# Substitutions in a minibinder against a bacterial FCP1 homology domain

The target is a bacterial FCP1 homology domain-containing protein.

Target sequence: MTELVLSCLPKTWLIDIDGVILKHNGHQQNDEVLLPGVEEFWQQISKQDFVILLTARTEDLRDTTLFLLDQHNLRYNIAIFGVPTGERICINDKKPSGLLTSYAINLLRDGGLNSLRIINNPNM

Starting binder sequence: RRRLSEEELRELFRMYRDAERNGASDAEEREFLRLARRLARRLGRPSRPFRRFVRRARRFFRRRRR

Backbone model:
């Protein structure tokens, strides 16, 4: 169990599709479904939050992929297809208080999102 | 609110994937479109992603025609 303690401010989420939301290389199988805990995790995302999806899937897979997400009510603001397969790197400044403004979470591939819990601390 | 059941999704994707792998006949294309139209009617107001998927699939079936 990984607990992520965050402020109550509106957030920007960067979420990989393959291996996180959908099984890695699952588009090559006949039965592509959401990984465990994804719908529950999305319930923790505020409507005020901005959601960016990333995937190495090519554009020819865009419509099938996004249709699947739509059928499970996984809202997003932007979906970026065709990104390189290497690392995802986020570079932010700290707040003057020392509080972090960026987090990097590395999940077990295809393990889903049940291992990740969000805790919103109103005093941050 | 209104969404396809897991079974309905699997049926649509199975037909699409079969066409991708093996090509499709005119009859198979008509069967897919018939199913898509029936599901759209059940949904009432199909979402933009649903409509884009169907439009993409139609072009895909034309391209994969045997």
């Amino acid at each position: 169990m990984t607990e992520l303690v965050l402020s109550c401010l509106p957030k920007t989420w960067l979420i990989d599709i393959d291996g996180v939301i959908l099984k890695h290389n699952g588009h090559q199988q006949n039965d592509e479904v959401l990984l465990p805990g994804v719908e529950e995790f999305w319930q923790q995302i505020s409507k005020q939050d901005f959601v960016i999806l990333l995937t190495a899937r090519t554009e020819d897979l865009r419509d099938t992929t996004l249709f699947l997400l739509d059928q499970h009510n996984l809202r997003y603001n932007i979906a970026i297809f065709g990104v390189p397969t290497g690392e995802r790197i986020c570079i932010n400044d700290k707040k003057p208080s020392g509080l972090l403004t960026s987090y990097a979470i590395n999940l077990l591939r295809d393990g889903g999102l049940n291992s990740l819990r969000i805790i919103n601390n109103p005093n941050m | 609110r209104r969404r396809l059941s897991e079974e309905e999704l699997r049926e649509l994707f199975r037909m699409y994937r079969d066409a991708e792998r093996n090509g499709a006949s005119d009859a198979e294309e008509r069967e897919f479109l018939r199913l898509a139209r029936r599901l759209a009617r059940r949904l009432g107001r199909p979402s933009r992603p649903f409509r884009r998927f169907v439009r993409r699939a139609r072009r895909f079936f034309r391209r994969r025609r045997r």

All structures and binding outcomes here are computed predictions, not measurements.

## Round 1: Glu20 to Arg

Changing binder Glu20 to Arg, in helix 1, gives a design inferior by the score to the start, which remains the reference, the best design so far. The substitution reverses a charge, but neither design is placed reliably on the target, so contacts cannot explain the result.

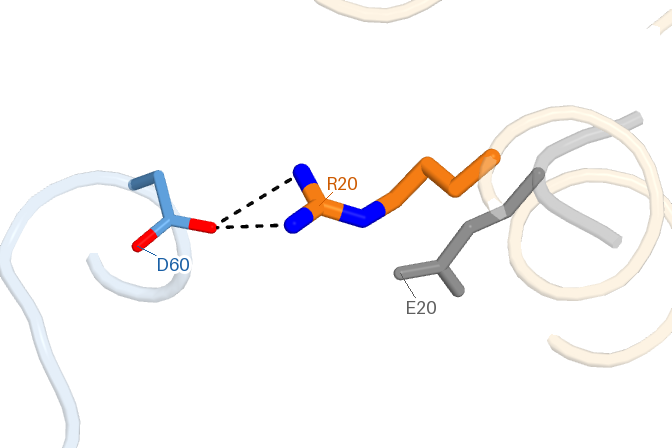
Binder Glu20 to Arg with target Asp60, showing the old side chain in gray, the new one in orange and the target in blue. Each close-up shows one of several predicted models, with close polar atoms joined by dashes; a bond that most other predictions lack is treated as absent in the text.

## Round 2: Arg3 to Lys and Arg21 to Lys

With Arg3 to Lys in its opening loop and Arg21 to Lys in helix 1, the binder is about as likely to bind as before, by the model. Both substitutions preserve positive charge, and the design still lacks a dependable pose. Neither is kept.

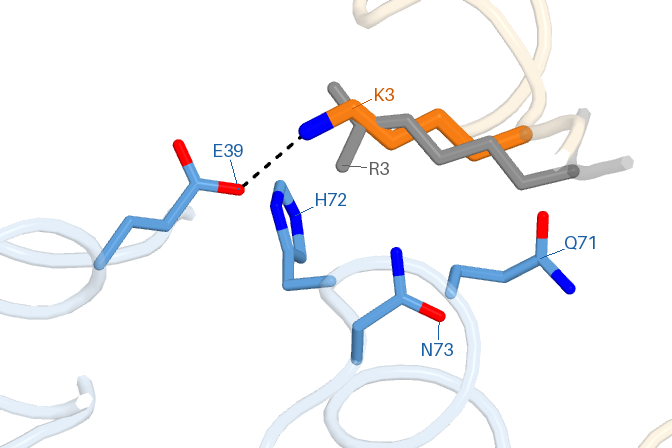
Binder Arg3 to Lys with target Glu39, Gln71, His72 and Asn73.

## Round 3: Arg1 to Met and Leu9 to Tyr

Pairing Arg1 to Met at the binder's tip with Leu9 to Tyr in helix 1 makes binding more likely, by the model. This variant becomes the reference.

A defined pose now appears, with binder Tyr9 resting against target Phe67, Leu68 and Gln71. An aromatic ring with a polar hydroxyl plausibly suits this partly hydrophobic, partly polar helical surface. Binder Met1 makes no lasting contact, although the paired change leaves each substitution's share unknown.

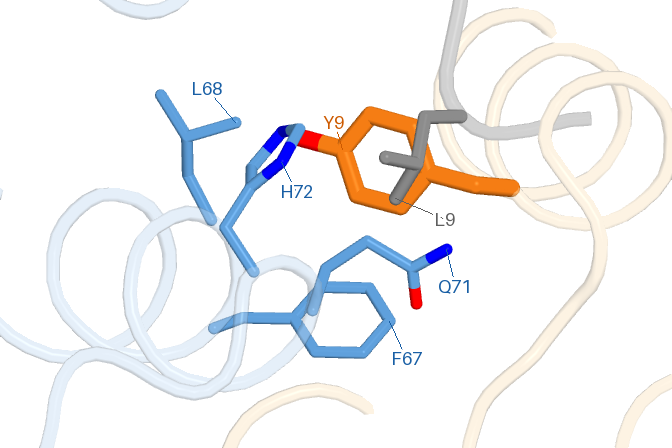
Binder Leu9 to Tyr with target Phe67, Leu68, Gln71 and His72.

## Round 4: Tyr9 to Met and Phe13 to Ile

Tyr9 to Met and Phe13 to Ile, both in binder helix 1, are together far inferior by the score and are discarded. In the reference, Tyr9 covers the patch around target Phe67 while Phe13 leans on target Thr64. With both rings gone, the pose becomes uncertain. Lost packing is a reasonable explanation, but either substitution could be responsible.

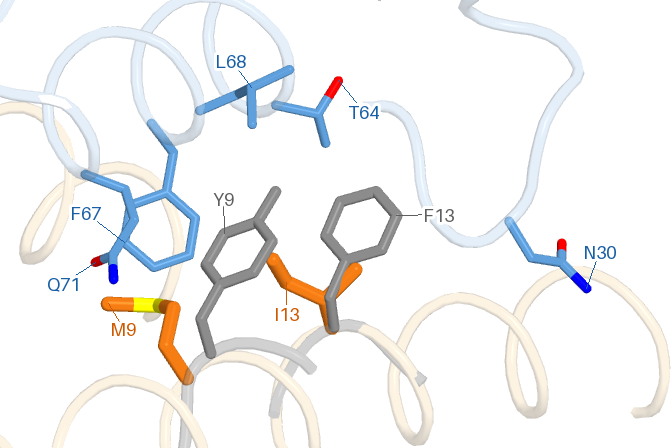
Binder Tyr9 to Met and Phe13 to Ile, laid onto the reference pose, with target Asn30, Thr64, Phe67, Leu68 and Gln71.

## Round 5: Arg3 to Lys

On its own, binder Arg3 to Lys is about level by the score, and the reference stands. Arginine lies against target Gln71 and Asn73, whereas lysine forms a salt bridge with target Asp70. The loop seems to exchange one interaction for another of similar worth.

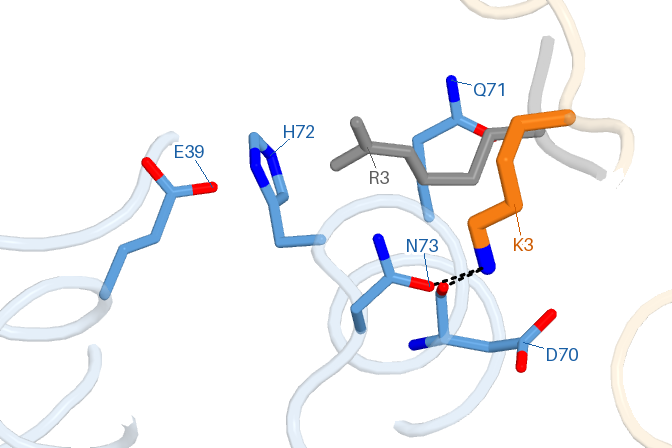
Binder Arg3 to Lys with target Glu39, Asp70, Gln71, His72 and Asn73.

## Round 6: Ser5 to Leu and Phe53 to Trp

A binder carrying Ser5 to Leu in the opening loop and Phe53 to Trp in helix 3 is far less likely to bind, by the model, so both are dropped. Ser5 only grazes target Gln71, while Phe53 sits against target Thr64 and Phe67. The variant has no reliable placement. Tryptophan may be too bulky here, but the loop substitution could also account for the loss.

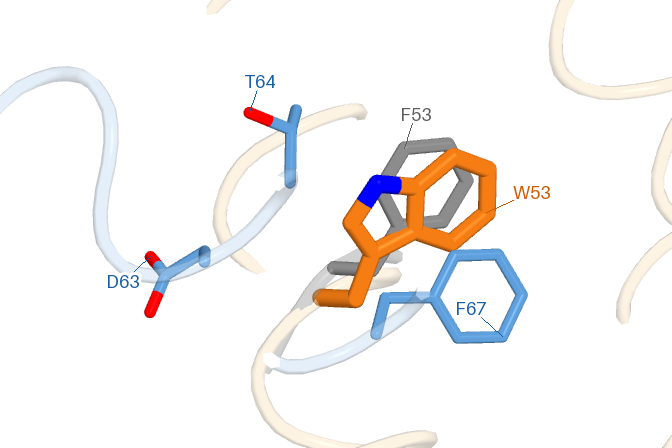
Binder Phe53 to Trp, laid onto the reference pose, with target Asp63, Thr64 and Phe67.

## Round 7: Leu4 to Ala

Shortening binder Leu4 to Ala is far inferior by the score, and leucine stays. This loop residue presses against target Phe67, and its backbone hydrogen-bonds to target Gln71. Alanine offers the same backbone groups, yet the binder no longer settles into a clear pose, which suggests that the hydrophobic side chain holds the loop in place.

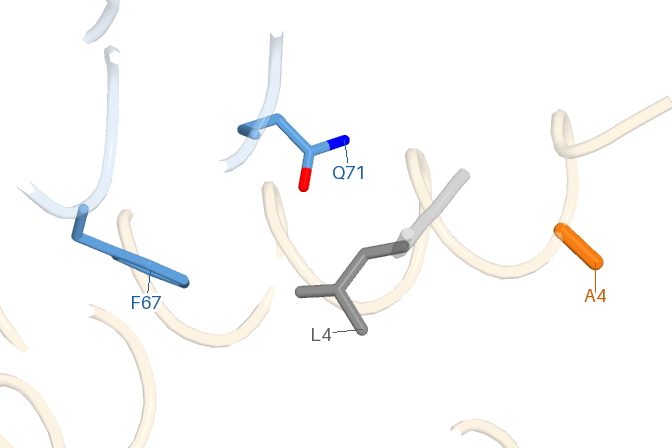
Binder Leu4 to Ala, laid onto the reference pose, with target Phe67 and Gln71.

## Round 8: Phe50 to Tyr

By the model, Phe50 to Tyr in binder helix 3 makes binding far less likely, leaving the reference unchanged. Phe50 meets target Phe67, but with tyrosine the placement is unresolved. The only addition is a hydroxyl, which may crowd its neighbors or become buried without a hydrogen-bond partner.

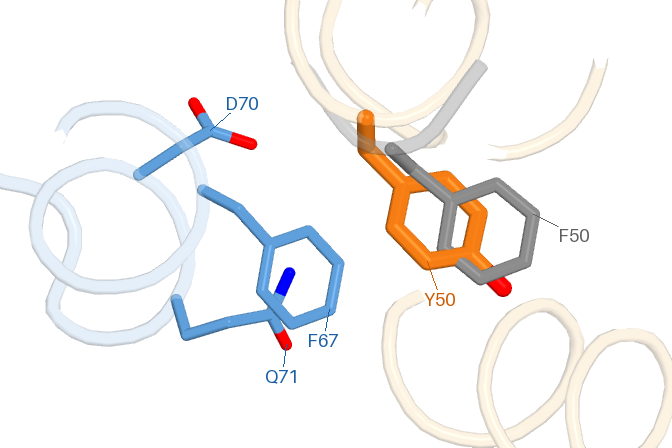
Binder Phe50 to Tyr with target Phe67, Asp70 and Gln71.

## Round 9: Ser5 to Asn

Binder Ser5 to Asn proves far inferior by the score and is not retained. Serine merely brushes target Gln71, so contacts do not explain why the variant loses its defined pose. Perhaps serine's small size and hydroxyl shape the loop between binder Leu4 and helix 1.

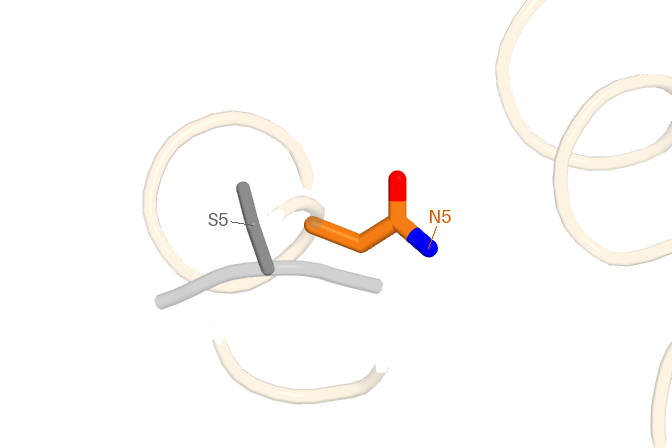
Binder Ser5 to Asn, with no target residue close enough to be drawn.

## Round 10: Phe13 to Leu

With Phe13 to Leu in helix 1, the binder is superior by the score and becomes the reference. Phenylalanine rests on target Thr64, which leucine hardly reaches. Elsewhere, binder Arg17 loses its hydrogen bond to the backbone of target His27, and binder Arg52 approaches the like-charged target Arg62.

These changes do not explain the gain. Leucine might fit better among the binder's own helices. The result does show that this position needs no aromatic ring.

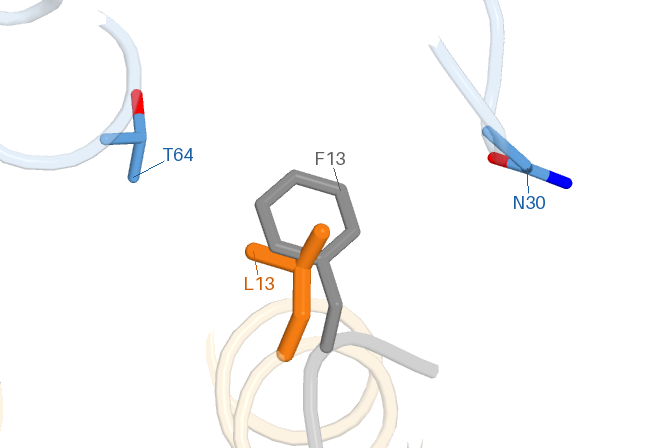
Binder Phe13 to Leu with target Asn30 and Thr64.

## Round 11: Arg56 to Ser

Arg56 to Ser, in binder helix 3, yields a design more likely to bind, by the model, and is carried forward. Arginine lies along target Asp60 and Asp63 and hydrogen-bonds to the Asp60 backbone. Serine sits against Asp63 and hydrogen-bonds to it instead. Even beside acidic residues, a short hydrogen-bond donor may serve better than a long cation that is costly to immobilize.

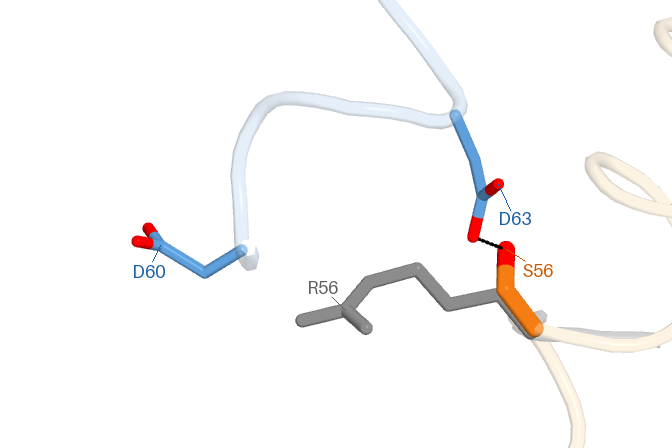
Binder Arg56 to Ser with target Asp60 and Asp63.

## Round 12: Phe50 to Tyr

Made in the updated reference, binder Phe50 to Tyr is again far inferior by the score and is set aside. The pose that brings Phe50 against target Phe67 gives way to an uncertain one. Evidently the substitutions at binder positions 13 and 56 do not make the hydroxyl tolerable.

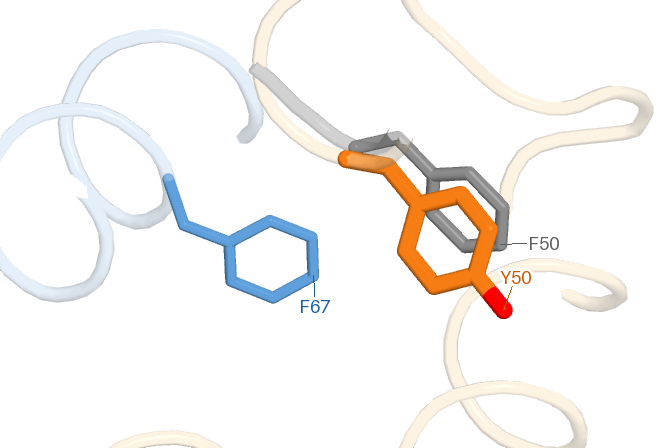
Binder Phe50 to Tyr with target Phe67.

## Round 13: Glu20 to Arg

Changing binder Glu20 to Arg leaves the design less likely to bind, by the model, so glutamate stays. Glu20 has no persistent target partner, and arginine just skims target Asp60. Binder Leu13 gains packing with target Phe67, and binder Arg17 gains a salt bridge with target Asp31.

The added contacts do not account for the decline. Since round 1 agrees, glutamate may help balance charge within this arginine-rich binder.

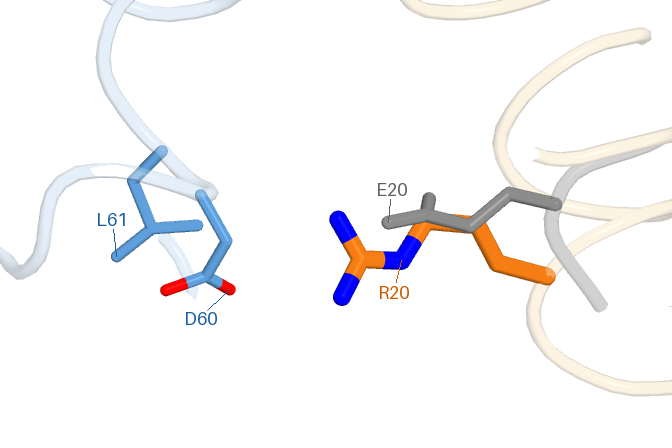
Binder Glu20 to Arg with target Asp60 and Leu61.

## Round 14: Arg3 to Lys and Asp18 to Arg

Combining Arg3 to Lys with Asp18 to Arg leaves the binder roughly equal by the score, and neither is adopted. Here Arg3 hydrogen-bonds to the backbone of target Gln71, while lysine only brushes target Asn73. Position 18, in helix 1, has no regular target contact with either side chain. Binder Ser56 also loses its hydrogen bond to target Asp63, suggesting that these polar links are individually modest or are compensated.

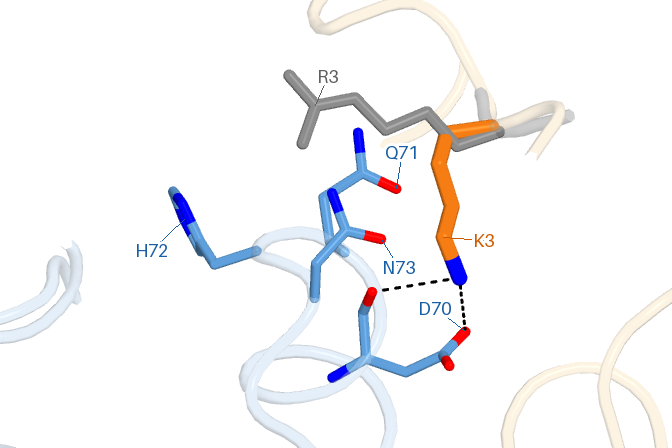
Binder Arg3 to Lys with target Asp70, Gln71, His72 and Asn73.

## Round 15: Arg21 to Lys

By the model, binder Arg21 to Lys makes binding about as likely as before, and the reference holds. Neither side chain engages the target consistently in this comparison, which fits a neutral exchange of positive residues.

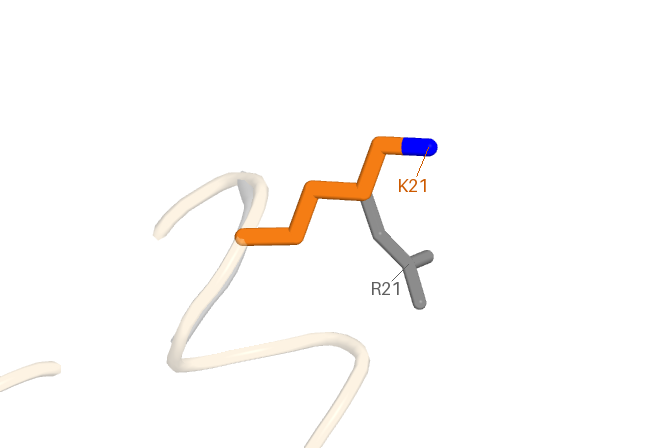
Binder Arg21 to Lys, with no target residue near enough to show.

## Round 16: Phe50 to Leu

Binder Phe50 to Leu is far inferior by the score, so phenylalanine remains. Without the ring that meets target Phe67, the binder has no dependable pose. Leucine is hydrophobic and tyrosine is aromatic, yet neither serves, so the site probably requires a flat ring with no polar tip.

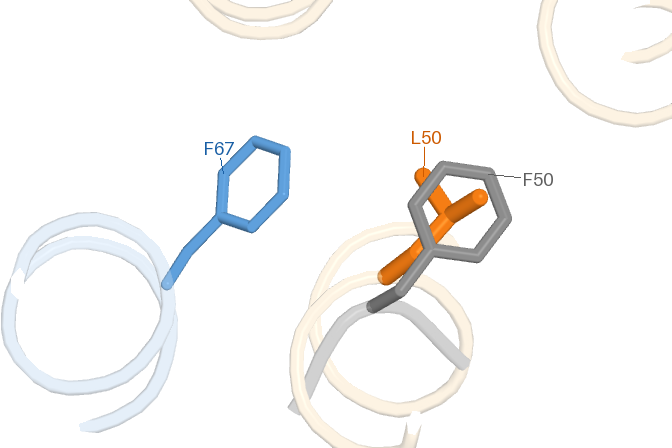
Binder Phe50 to Leu, laid onto the reference pose, with target Phe67.

## Round 17: Arg2 to Pro and Phe60 to Leu

Together, Arg2 to Pro in the opening loop and Phe60 to Leu in helix 3 make the binder more likely to bind, by the model. Both enter the reference.

Neither position holds a target contact before or after, but binder Arg59 gains a salt bridge with target Asp63. The effect therefore looks indirect: proline may stiffen the loop, or leucine may adjust how helix 3 sits. Their contributions cannot be separated.

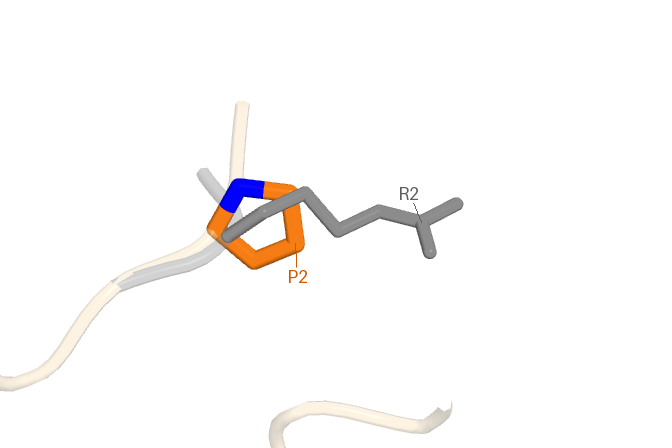
Binder Arg2 to Pro, with no target residue close enough to be drawn.

## Round 18: Ser5 to Pro and Tyr16 to Gln

Ser5 to Pro in the binder's loop, joined by Tyr16 to Gln in helix 1, is far inferior by the score, and neither is kept. In the reference, Ser5 lightly touches target Gln71 and Tyr16 lies against target Thr64; the variant cannot be placed with confidence. Proline may distort the loop, glutamine may fail to replace the ring's packing, or both.

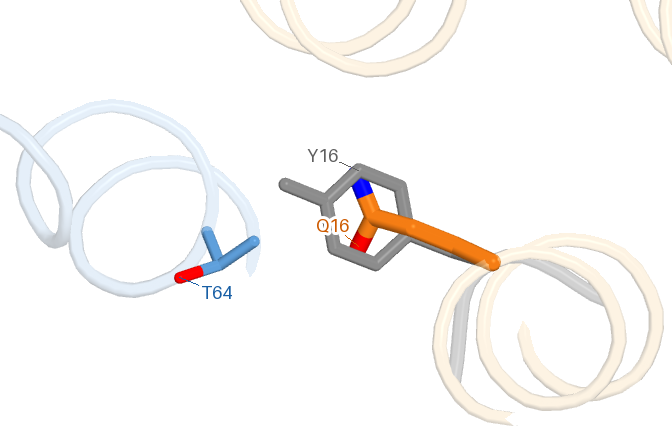
Binder Tyr16 to Gln, laid onto the reference pose, with target Thr64.

## The resulting design

The best design is the round 17 reference, carrying Arg1 to Met, Arg2 to Pro, Leu9 to Tyr, Phe13 to Leu, Arg56 to Ser and Phe60 to Leu. It is far superior to the start by the score, and its interface is predicted with confidence.

Final binder sequence: MPRLSEEEYRELLRMYRDAERNGASDAEEREFLRLARRLARRLGRPSRPFRRFVRSARRLFRRRRR

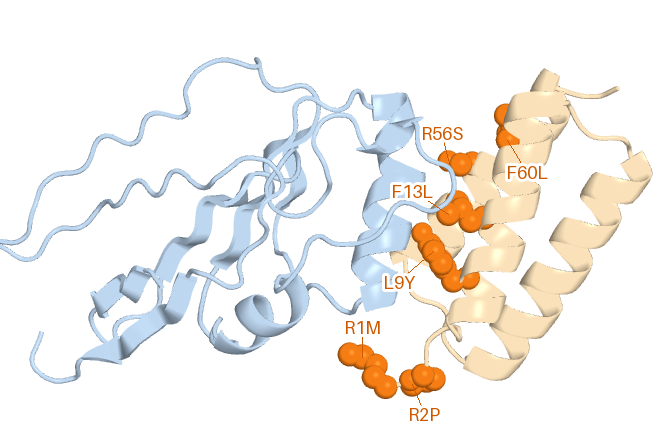
The whole final complex, with the target in pale blue, the binder in pale orange and side chains that differ from the start as orange spheres.

## What this target wants from a binder

The predictions favor hydrophobic packing around target Phe67, supplied by binder Leu4, Tyr9, Phe50 and Phe53. Binder Tyr16 and Phe53 cover the neighboring target Thr64. Single substitutions support a sizable nonpolar side chain at position 4 and phenylalanine at 50. The case for the aromatic residues at 9, 16 and 53 rests on contacts and paired substitutions.

Around this center, the predictions favor polar partners. Target Asp63 takes a small serine at binder position 56 and salt bridges from binder Arg52 and Arg59; in the final design, Ser56 rests against it without the earlier hydrogen bond. Hydrogen bonds link binder Arg3 and the Leu4 backbone to target Gln71, binder Ser47 to target Asp70, and binder Arg21 to target Asn30.

Binder positions with little direct contact matter too: the predictions prefer serine at 5, leucine at 13 and glutamate at 20. They argue against trimming Leu4, replacing Ser5, reversing the charge at 20, and either adding a hydroxyl to Phe50 or removing its ring.